Client: My target is the cell division protein BolA from Gammaproteobacteria: MMHNTKRIDLIRQKLQNALNPTLLEIADESYLHKGHIGAKSGAGHFALTITASQLNNLSKVAAHQLIYSALADMIPTEIHALKIKIQS

My starting nanobody is: QWQLVESGGGLVQAGGSLRLSCTASGFTFSDYFMGWYRQTAGNEREWVAFIFILGTTNYADSVKGRFTISRDNAKNTVYLQMNSLKPEDTAVYYCAAAELEYISFSWGQGTPVTVSS

This is the structural model for those sequences.
């Protein structure tokens, strides 16, 4: 299991390659899940804010599908939970 | 209570086929994207395939052209059709489900698949 800074770098790389975003913010939120059922490691909880032209004219479902497709090989090993905010 | 139950695993010879099923209960199945993962002893779970709410599919490179994921929302069931099986496909296969805006996968118990040479 790789270090969280390396996970953030890999998430950024995959989303940049797939979507070429104009805004991409990735935060490690593992500390916010202390005491959460099933969150014993605390690793792999991320919050994502993204703006990309490919997402602008998609339905909410289709936009989320593009993001998840780009990150599929990191789940659940590197990404245990992911919160997504799409900004237009 | 939220539940996923995998079935259809077993022993099959290389070159053979199996169809896995995963039946969901306790939630609105059509609102979730679904996936299959697999795990060999001593290793972490490996992604195999996703099927999204709108029916779009995505596959790991190692299974493209051989595996097909599908869903039947009326039966609350996702399937994995596995063709041209190889010994390297031997694993416990897990069904997974996640909500659209917050990925925190819920998992089934797994169904073992053994592909003999």
């Amino acid at each position: 299991m790789m270090h969280n800074t390396k996970r953030i770098d890999l998430i950024r790389q995959k989303l940049q390659n797939a979507l070429n975003p104009t805004l991409l913010e990735i935060a490690d939120e593992s500390y916010l899940h202390k005491g959460h059922i099933g969150a014993k490691s605390g690793a792999g909880h991320f919050a994502l804010t993204i703006t990309a032209s490919q997402l602008n004219n998609l339905s909410k479902v289709a936009a989320h599908q593009l993001i998840y497709s780009a990150l599929a090989d990191m789940i659940p090993t590197e990404i245990h939970a992911l919160k997504i905010k799409i900004q237009s | 209570q939220w539940q996923l139950v995998e079935s259809g695993g077993g022993l099959v010879q290389a070159g053979g086929s199996l169809r896995l099923s995963c039946t969901a209960s306790g939630f609105t199945f059509s609102d979730y994207f679904m996936g299959w993962y697999r795990q060999t002893a001593g290793n972490e779970r490996e992604w195999v395939a996703f099927i999204f709410i709108l029916g779009t599919t995505n596959y790991a490179d190692s299974v493209k052209g051989r595996f097909t994921i599908s869903r039947d929302n009326a039966k609350n069931t996702v399937y994995l059709q596995m063709n041209s099986l190889k010994p390297e496909d031997t694993a416990v296969y897990y069904c997974a489900a996640a909500e659209l805006e917050y990925i925190s996968f819920s998992w089934g118990q797994g169904t073992p698949v053994t592909v003999s040479s």

How does it sit?

Consultant: Its CDR3 pairs backbone to backbone with target strand residues L82 and I84. CDR1 and CDR2 meet the target helix carrying V61, Q65 and Y68, while the framework covers target loop residues I75 to T77. Numbering is sequential along each chain, not by an antibody scheme. All structures and effects here come from comparing computed models, not from measurements.

Client: What does the first step, F52->Y with T56->H, do?

Consultant: Binder F52 rests against target Q65 and Y68, and binder T56 grazes that glutamine. Predicted binding is about the same, so the start remains the baseline, the design we build on. The variant cannot be placed reliably.

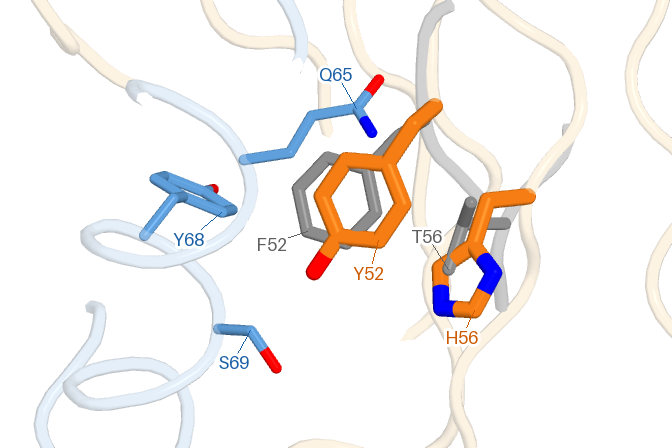
F52->Y and T56->H near target Q65, Y68 and S69, with old side chains gray, new ones orange and target residues blue. Throughout, dashed lines are the polar contacts of just the one model drawn; only those that persist from model to model count as bonds in the text.

Client: And I53->L?

Consultant: I53 touches target V61, and its backbone hydrogen-bonds to target Q65. The predicted effect is neutral, and the baseline stays. The pose is uncertain, but these similar side chains may be interchangeable.

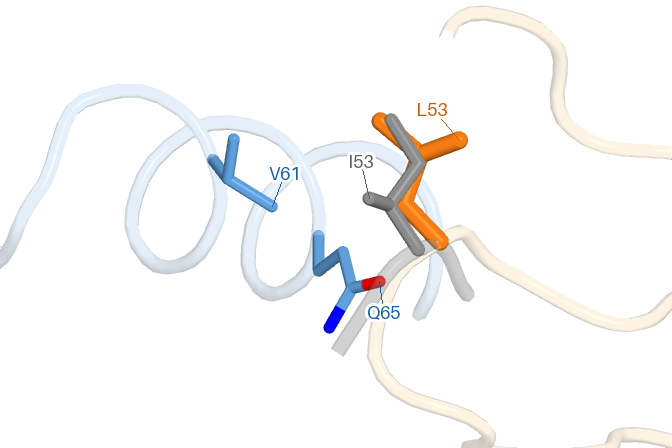
I53->L beside target V61 and Q65.

Client: What about F52->S with E101->D?

Consultant: F52 lies on the target helix. E101 forms a salt bridge with target K60, touches target H64 and pairs with the backbone of target I84. Predicted binding is weaker, so neither is kept. No dependable pose emerges; both shorter side chains may fall short of their partners.

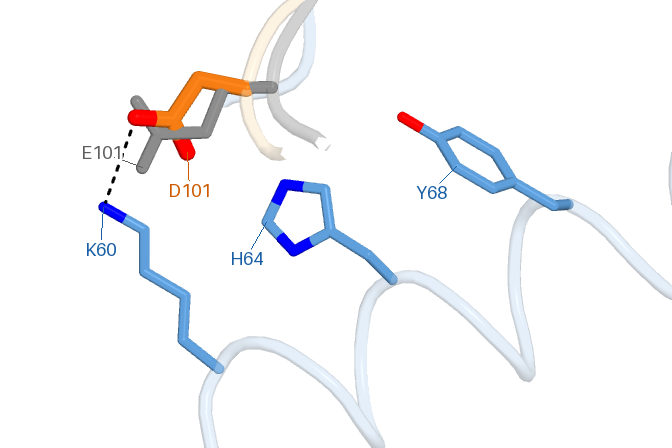
E101->D with target K60, H64 and Y68.

Client: How does N58->T fare?

Consultant: N58 only brushes target S69. Predicted binding hardly moves, so asparagine stays. Threonine skims target A72, and binder E44 leaves target T77, apparently minor changes.

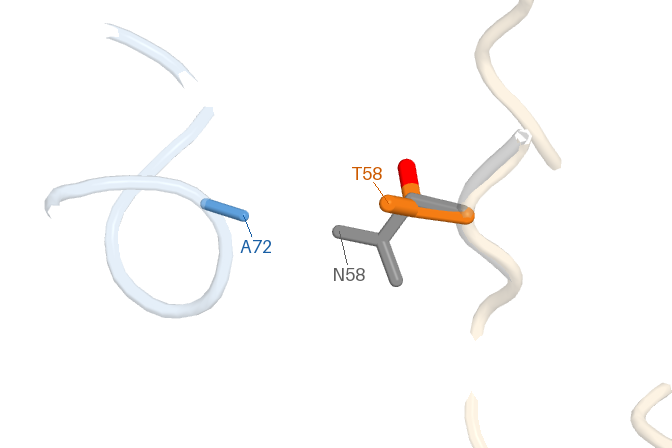
N58->T near target A72, with the old binder laid onto the new pose.

Client: And L100->Y with Y102->H?

Consultant: L100 nestles against target K60, V61 and H64, its backbone bonding to target Y68; Y102 lies over target A81 and K83. The predicted effect is negligible, and the baseline holds. Without a trustworthy pose, the tolerance is unexplained.

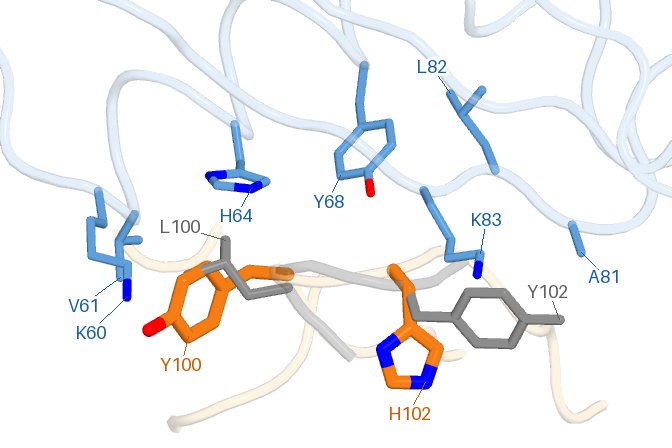
L100->Y and Y102->H among target K60, V61, H64, Y68 and A81 to K83.

Client: What of F52->H with F105->V?

Consultant: F52 covers target Q65 and Y68, and F105 covers target I75. The pair is predicted to impair binding and is dropped. Its placement is unclear, though losing hydrophobic surface at either site could be responsible.

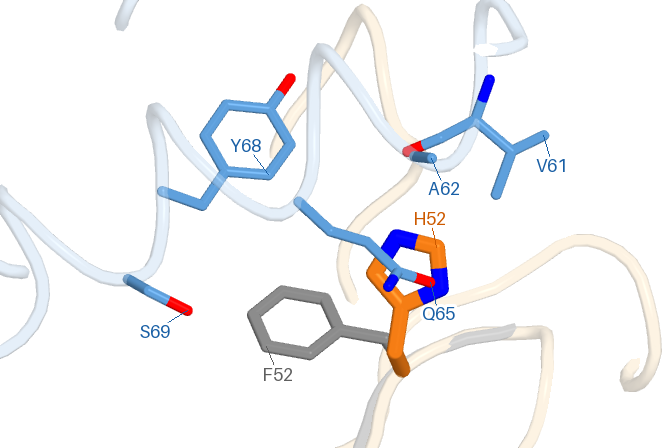
F52->H laid onto the earlier pose, near target V61, Q65 and Y68.

Client: Next, I53->L, L54->D and S104->D?

Consultant: I53 and L54 touch target V61 and bond through their backbones to target Q65, with L54 also reaching target A62. S104 grazes target H80 and A81. Predicted binding is stronger, and all three enter the baseline. D104 now sits against target A81; D54 retains target V61, which L53 only skims. Binder F52 gains target V61, while binder F50 and I103 lose packing on target A72 and L82. Since I53->L alone is neutral, the aspartates probably matter, perhaps by complementing a site bearing target K60 and K83.

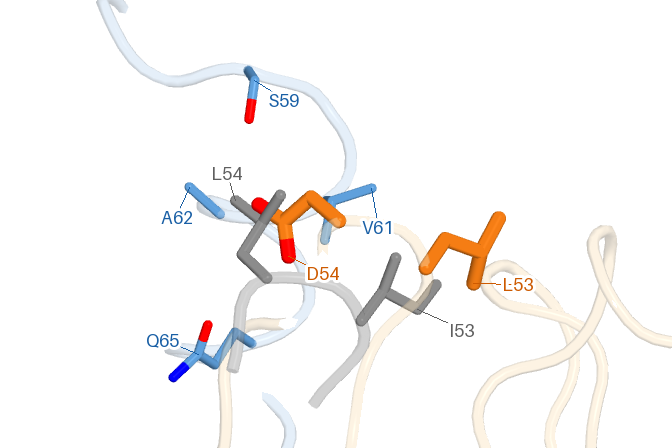
L54->D and I53->L near target S59, V61, A62 and Q65.

Client: What about D54->L, N58->R and D104->E?

Consultant: D54 contacts target V61, N58 now hydrogen-bonds to target S69, and D104 meets target A81. The predicted effect is negative, so the baseline stands. The pose is unresolved, but a less negative binder may suit those lysines less well.

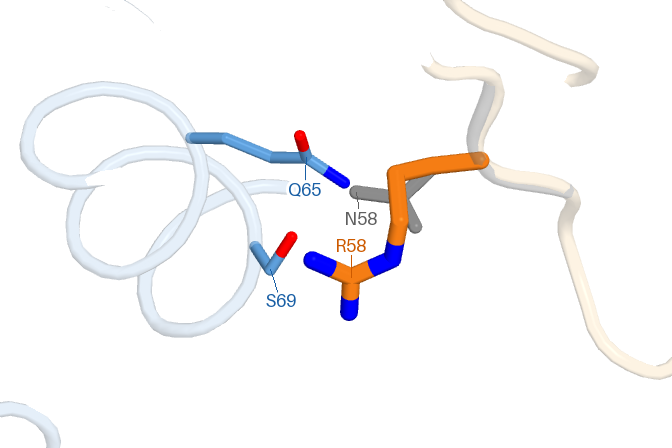
N58->R laid onto the earlier pose, beside target Q65 and S69.

Client: And F52->E, T57->N and E101->Y?

Consultant: F52 spans target V61, Q65 and Y68, T57 brushes target Q65, and E101 pairs with target K60. Predicted binding is far weaker, and the set is discarded. There is no reliable pose; losing the ring at 52 or the salt bridge could explain it.

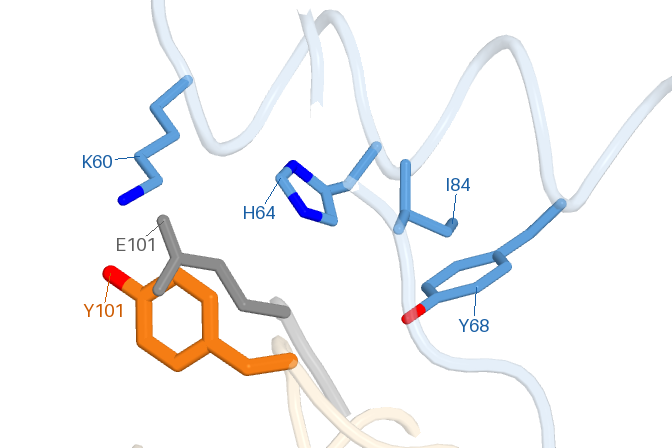
E101->Y with target K60, H64, Y68 and I84.

Client: What does F52->S do alone?

Consultant: It removes that same ring from target V61, Q65 and Y68. This is predicted to impair binding, so phenylalanine stays. Serine scarcely reaches the first two and loses the tyrosine. Binder F33, F50 and I103 gain contacts, but apparently cannot replace the ring's broad surface.

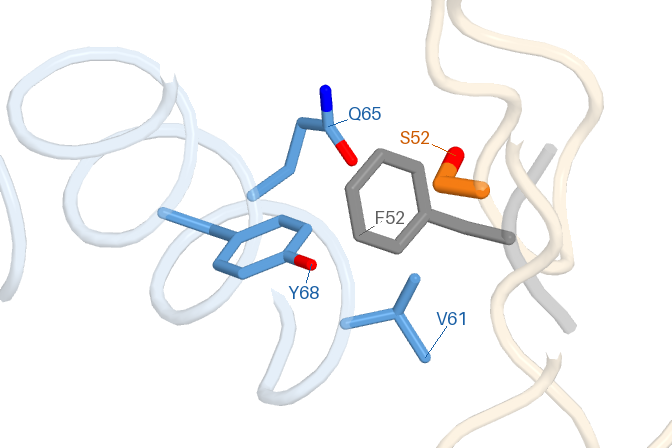
F52->S beside target V61, Q65 and Y68.

Client: And F105->L?

Consultant: F105 leans on target I75. Predicted binding is essentially unchanged, as is the baseline. Leucine keeps that contact, suggesting a sizeable hydrophobic side chain suffices.

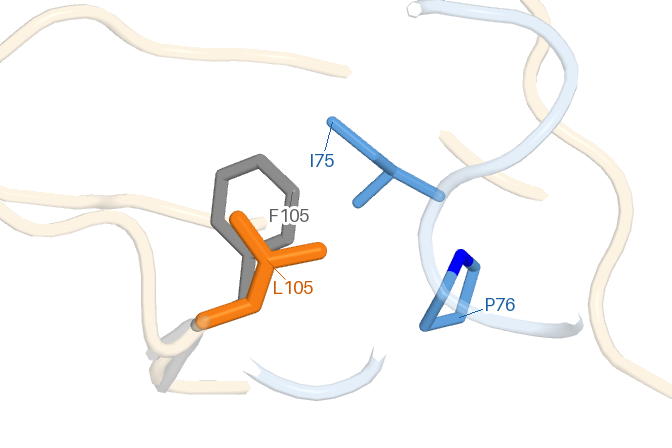
F105->L near target I75 and P76.

Client: How about T56->H by itself?

Consultant: T56 sits at the fringe of target Q65. The predicted effect is neutral, so it is not adopted. Histidine presses closer to that glutamine while binder N58 loses its bond to target S69, possibly an even trade.

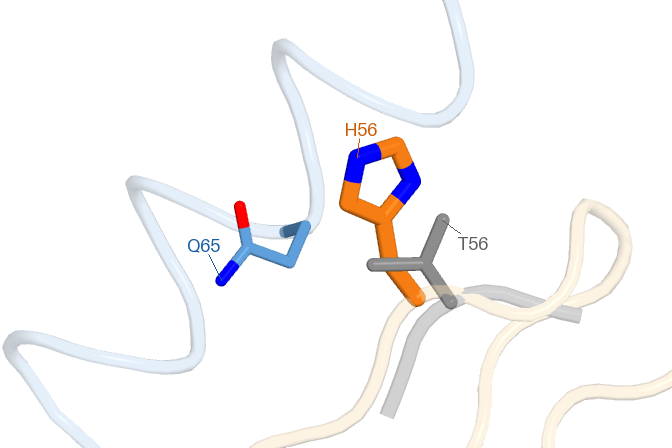
T56->H beside target Q65.

Client: And T56->G?

Consultant: Again the threonine only grazes target Q65. Predicted binding is much stronger, and G56 joins the baseline. Glycine itself adds no contact, but binder F50 now meets target Y68 and A72, and binder I103 regains target L82, although hydrogen bonds to target S69 and T77 disappear. Glycine may permit a CDR2 shape that threonine and histidine resist, letting its neighbours settle.

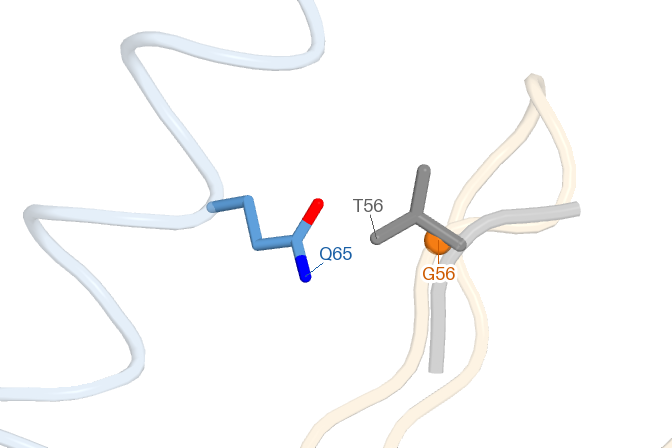
T56->G beside target Q65.

Client: What happens with F29->V and F33->V?

Consultant: F29 has no lasting contact with the target, while F33 abuts target Y68. The predicted effect is strongly positive, and both are carried forward. V33 still touches that tyrosine, which gains a hydrogen bond from the backbone of binder E99, and binder I103 reaches target I84. A smaller residue at 33 may let CDR3 close in, though neither mutation is tested alone.

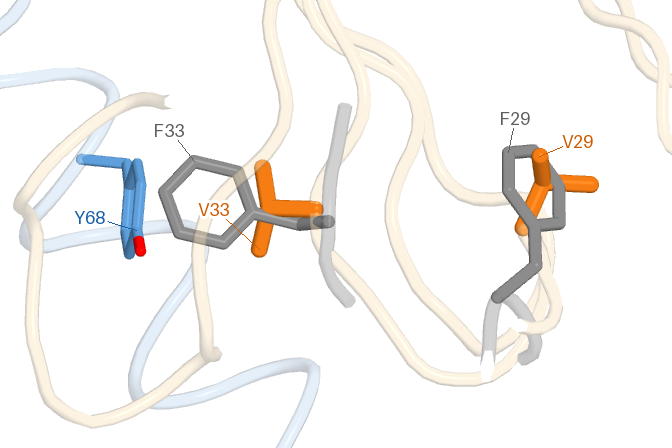
F33->V and F29->V with target Y68.

Client: And D54->Y with L100->K?

Consultant: Both old residues touch target V61, and L100 also lies against target K60 and H64. The pair is predicted to impair binding severely and is rejected. The geometry is uncertain, but removing an acid and adding a lysine near target K60 could cause repulsion.

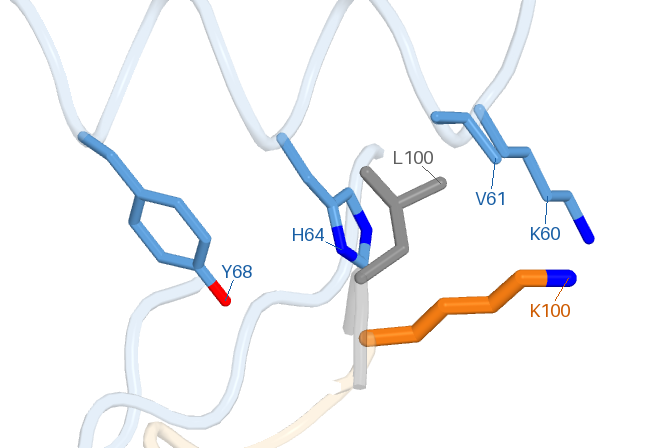
L100->K among target K60, V61, H64 and Y68.

Client: What about V33->F, L53->I and D54->L?

Consultant: V33 contacts target Y68, and the other two contact target V61. With these starting residues restored, predicted binding is much weaker, so the baseline remains. No pose is convincing; renewed crowding at 33 or the lost charge at 54 are plausible causes.

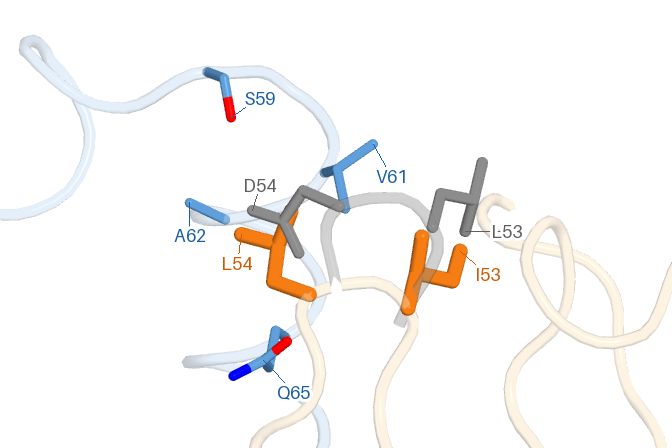
D54->L and L53->I near target S59, V61, A62 and Q65.

Client: And V33->Q, F52->M and G56->T?

Consultant: V33 and F52 both meet target Y68; F52 also covers target Q65, which G56 skims. The predicted effect is strongly negative, and none is kept. Q33 still touches the tyrosine, M52 shifts to target V61 and Q65, and T56 contacts that glutamine. Binder Y37 abandons target I75 to bond with target Y68, suggesting a less favorable seating.

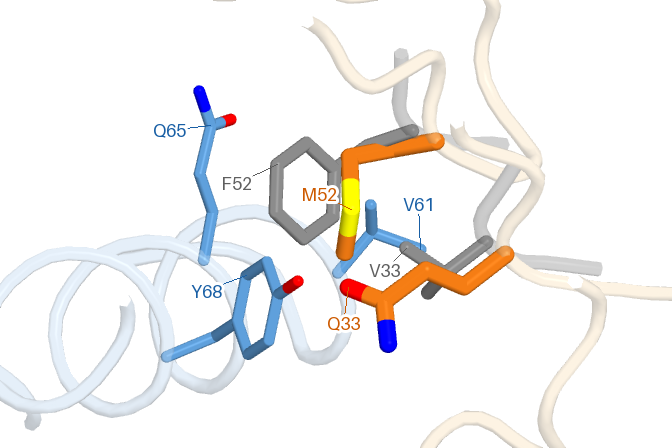
F52->M and V33->Q with target V61, Q65 and Y68.

Client: What does A98->Y do?

Consultant: A98 lies just within reach of target Y68. Predicted binding is far weaker, so alanine stays. The new ring only brushes target Y68 and I75, while binder Y37 loses its bond to target I75, and binder Y102 and I103 lose target A81 and I84. The bulk probably wedges the surfaces apart.

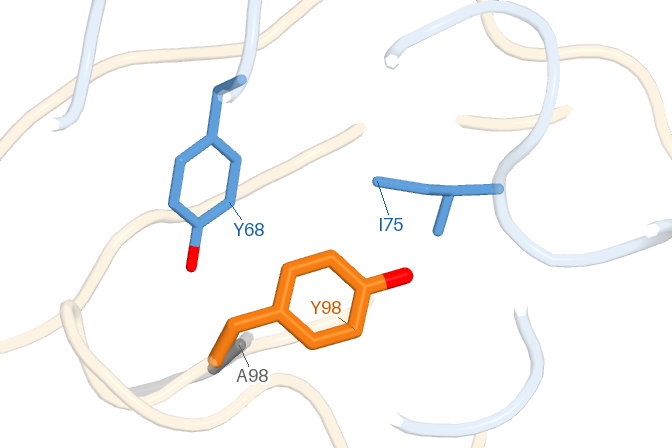
A98->Y near target Y68 and I75.

Client: Which design comes out best?

Consultant: The one carrying F29->V, F33->V, I53->L, L54->D, T56->G and S104->D, with a confidently modelled interface and far stronger predicted binding than the start: QWQLVESGGGLVQAGGSLRLSCTASGFTVSDYVMGWYRQTAGNEREWVAFIFLDGGTNYADSVKGRFTISRDNAKNTVYLQMNSLKPEDTAVYYCAAAELEYIDFSWGQGTPVTVSS

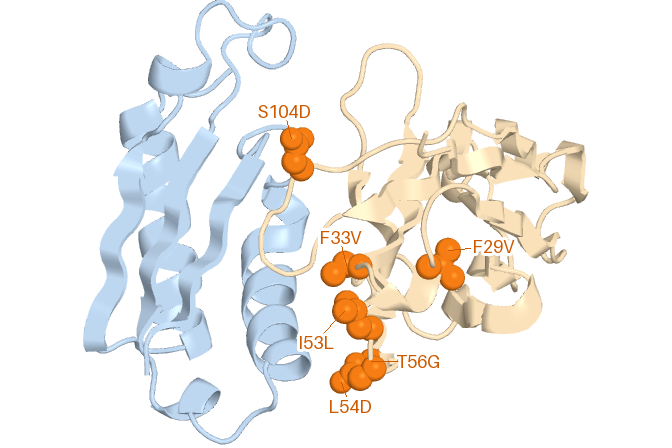
The whole final complex, target pale blue and binder pale orange, with side chains that differ from the start as orange spheres.

Client: So what does this target want?

Consultant: The predictions favor surrounding target Y68 with a compact V33 and aromatic F50 and F52, with glycine at binder position 56. In CDR3, they favor L100 against the helix, E101 reaching target K60, and I103 against target L82 and I84. Binder Y37 and phenylalanine or leucine at 105 cover target I75. Aspartates at 54 and 104 appear helpful, though neither is isolated.

They disfavor serine at binder position 52 and a bulky ring at 98. Judging only from combined mutations, they also argue against replacing E101, restoring phenylalanine at 33, or adding positive charge at 58 or 100.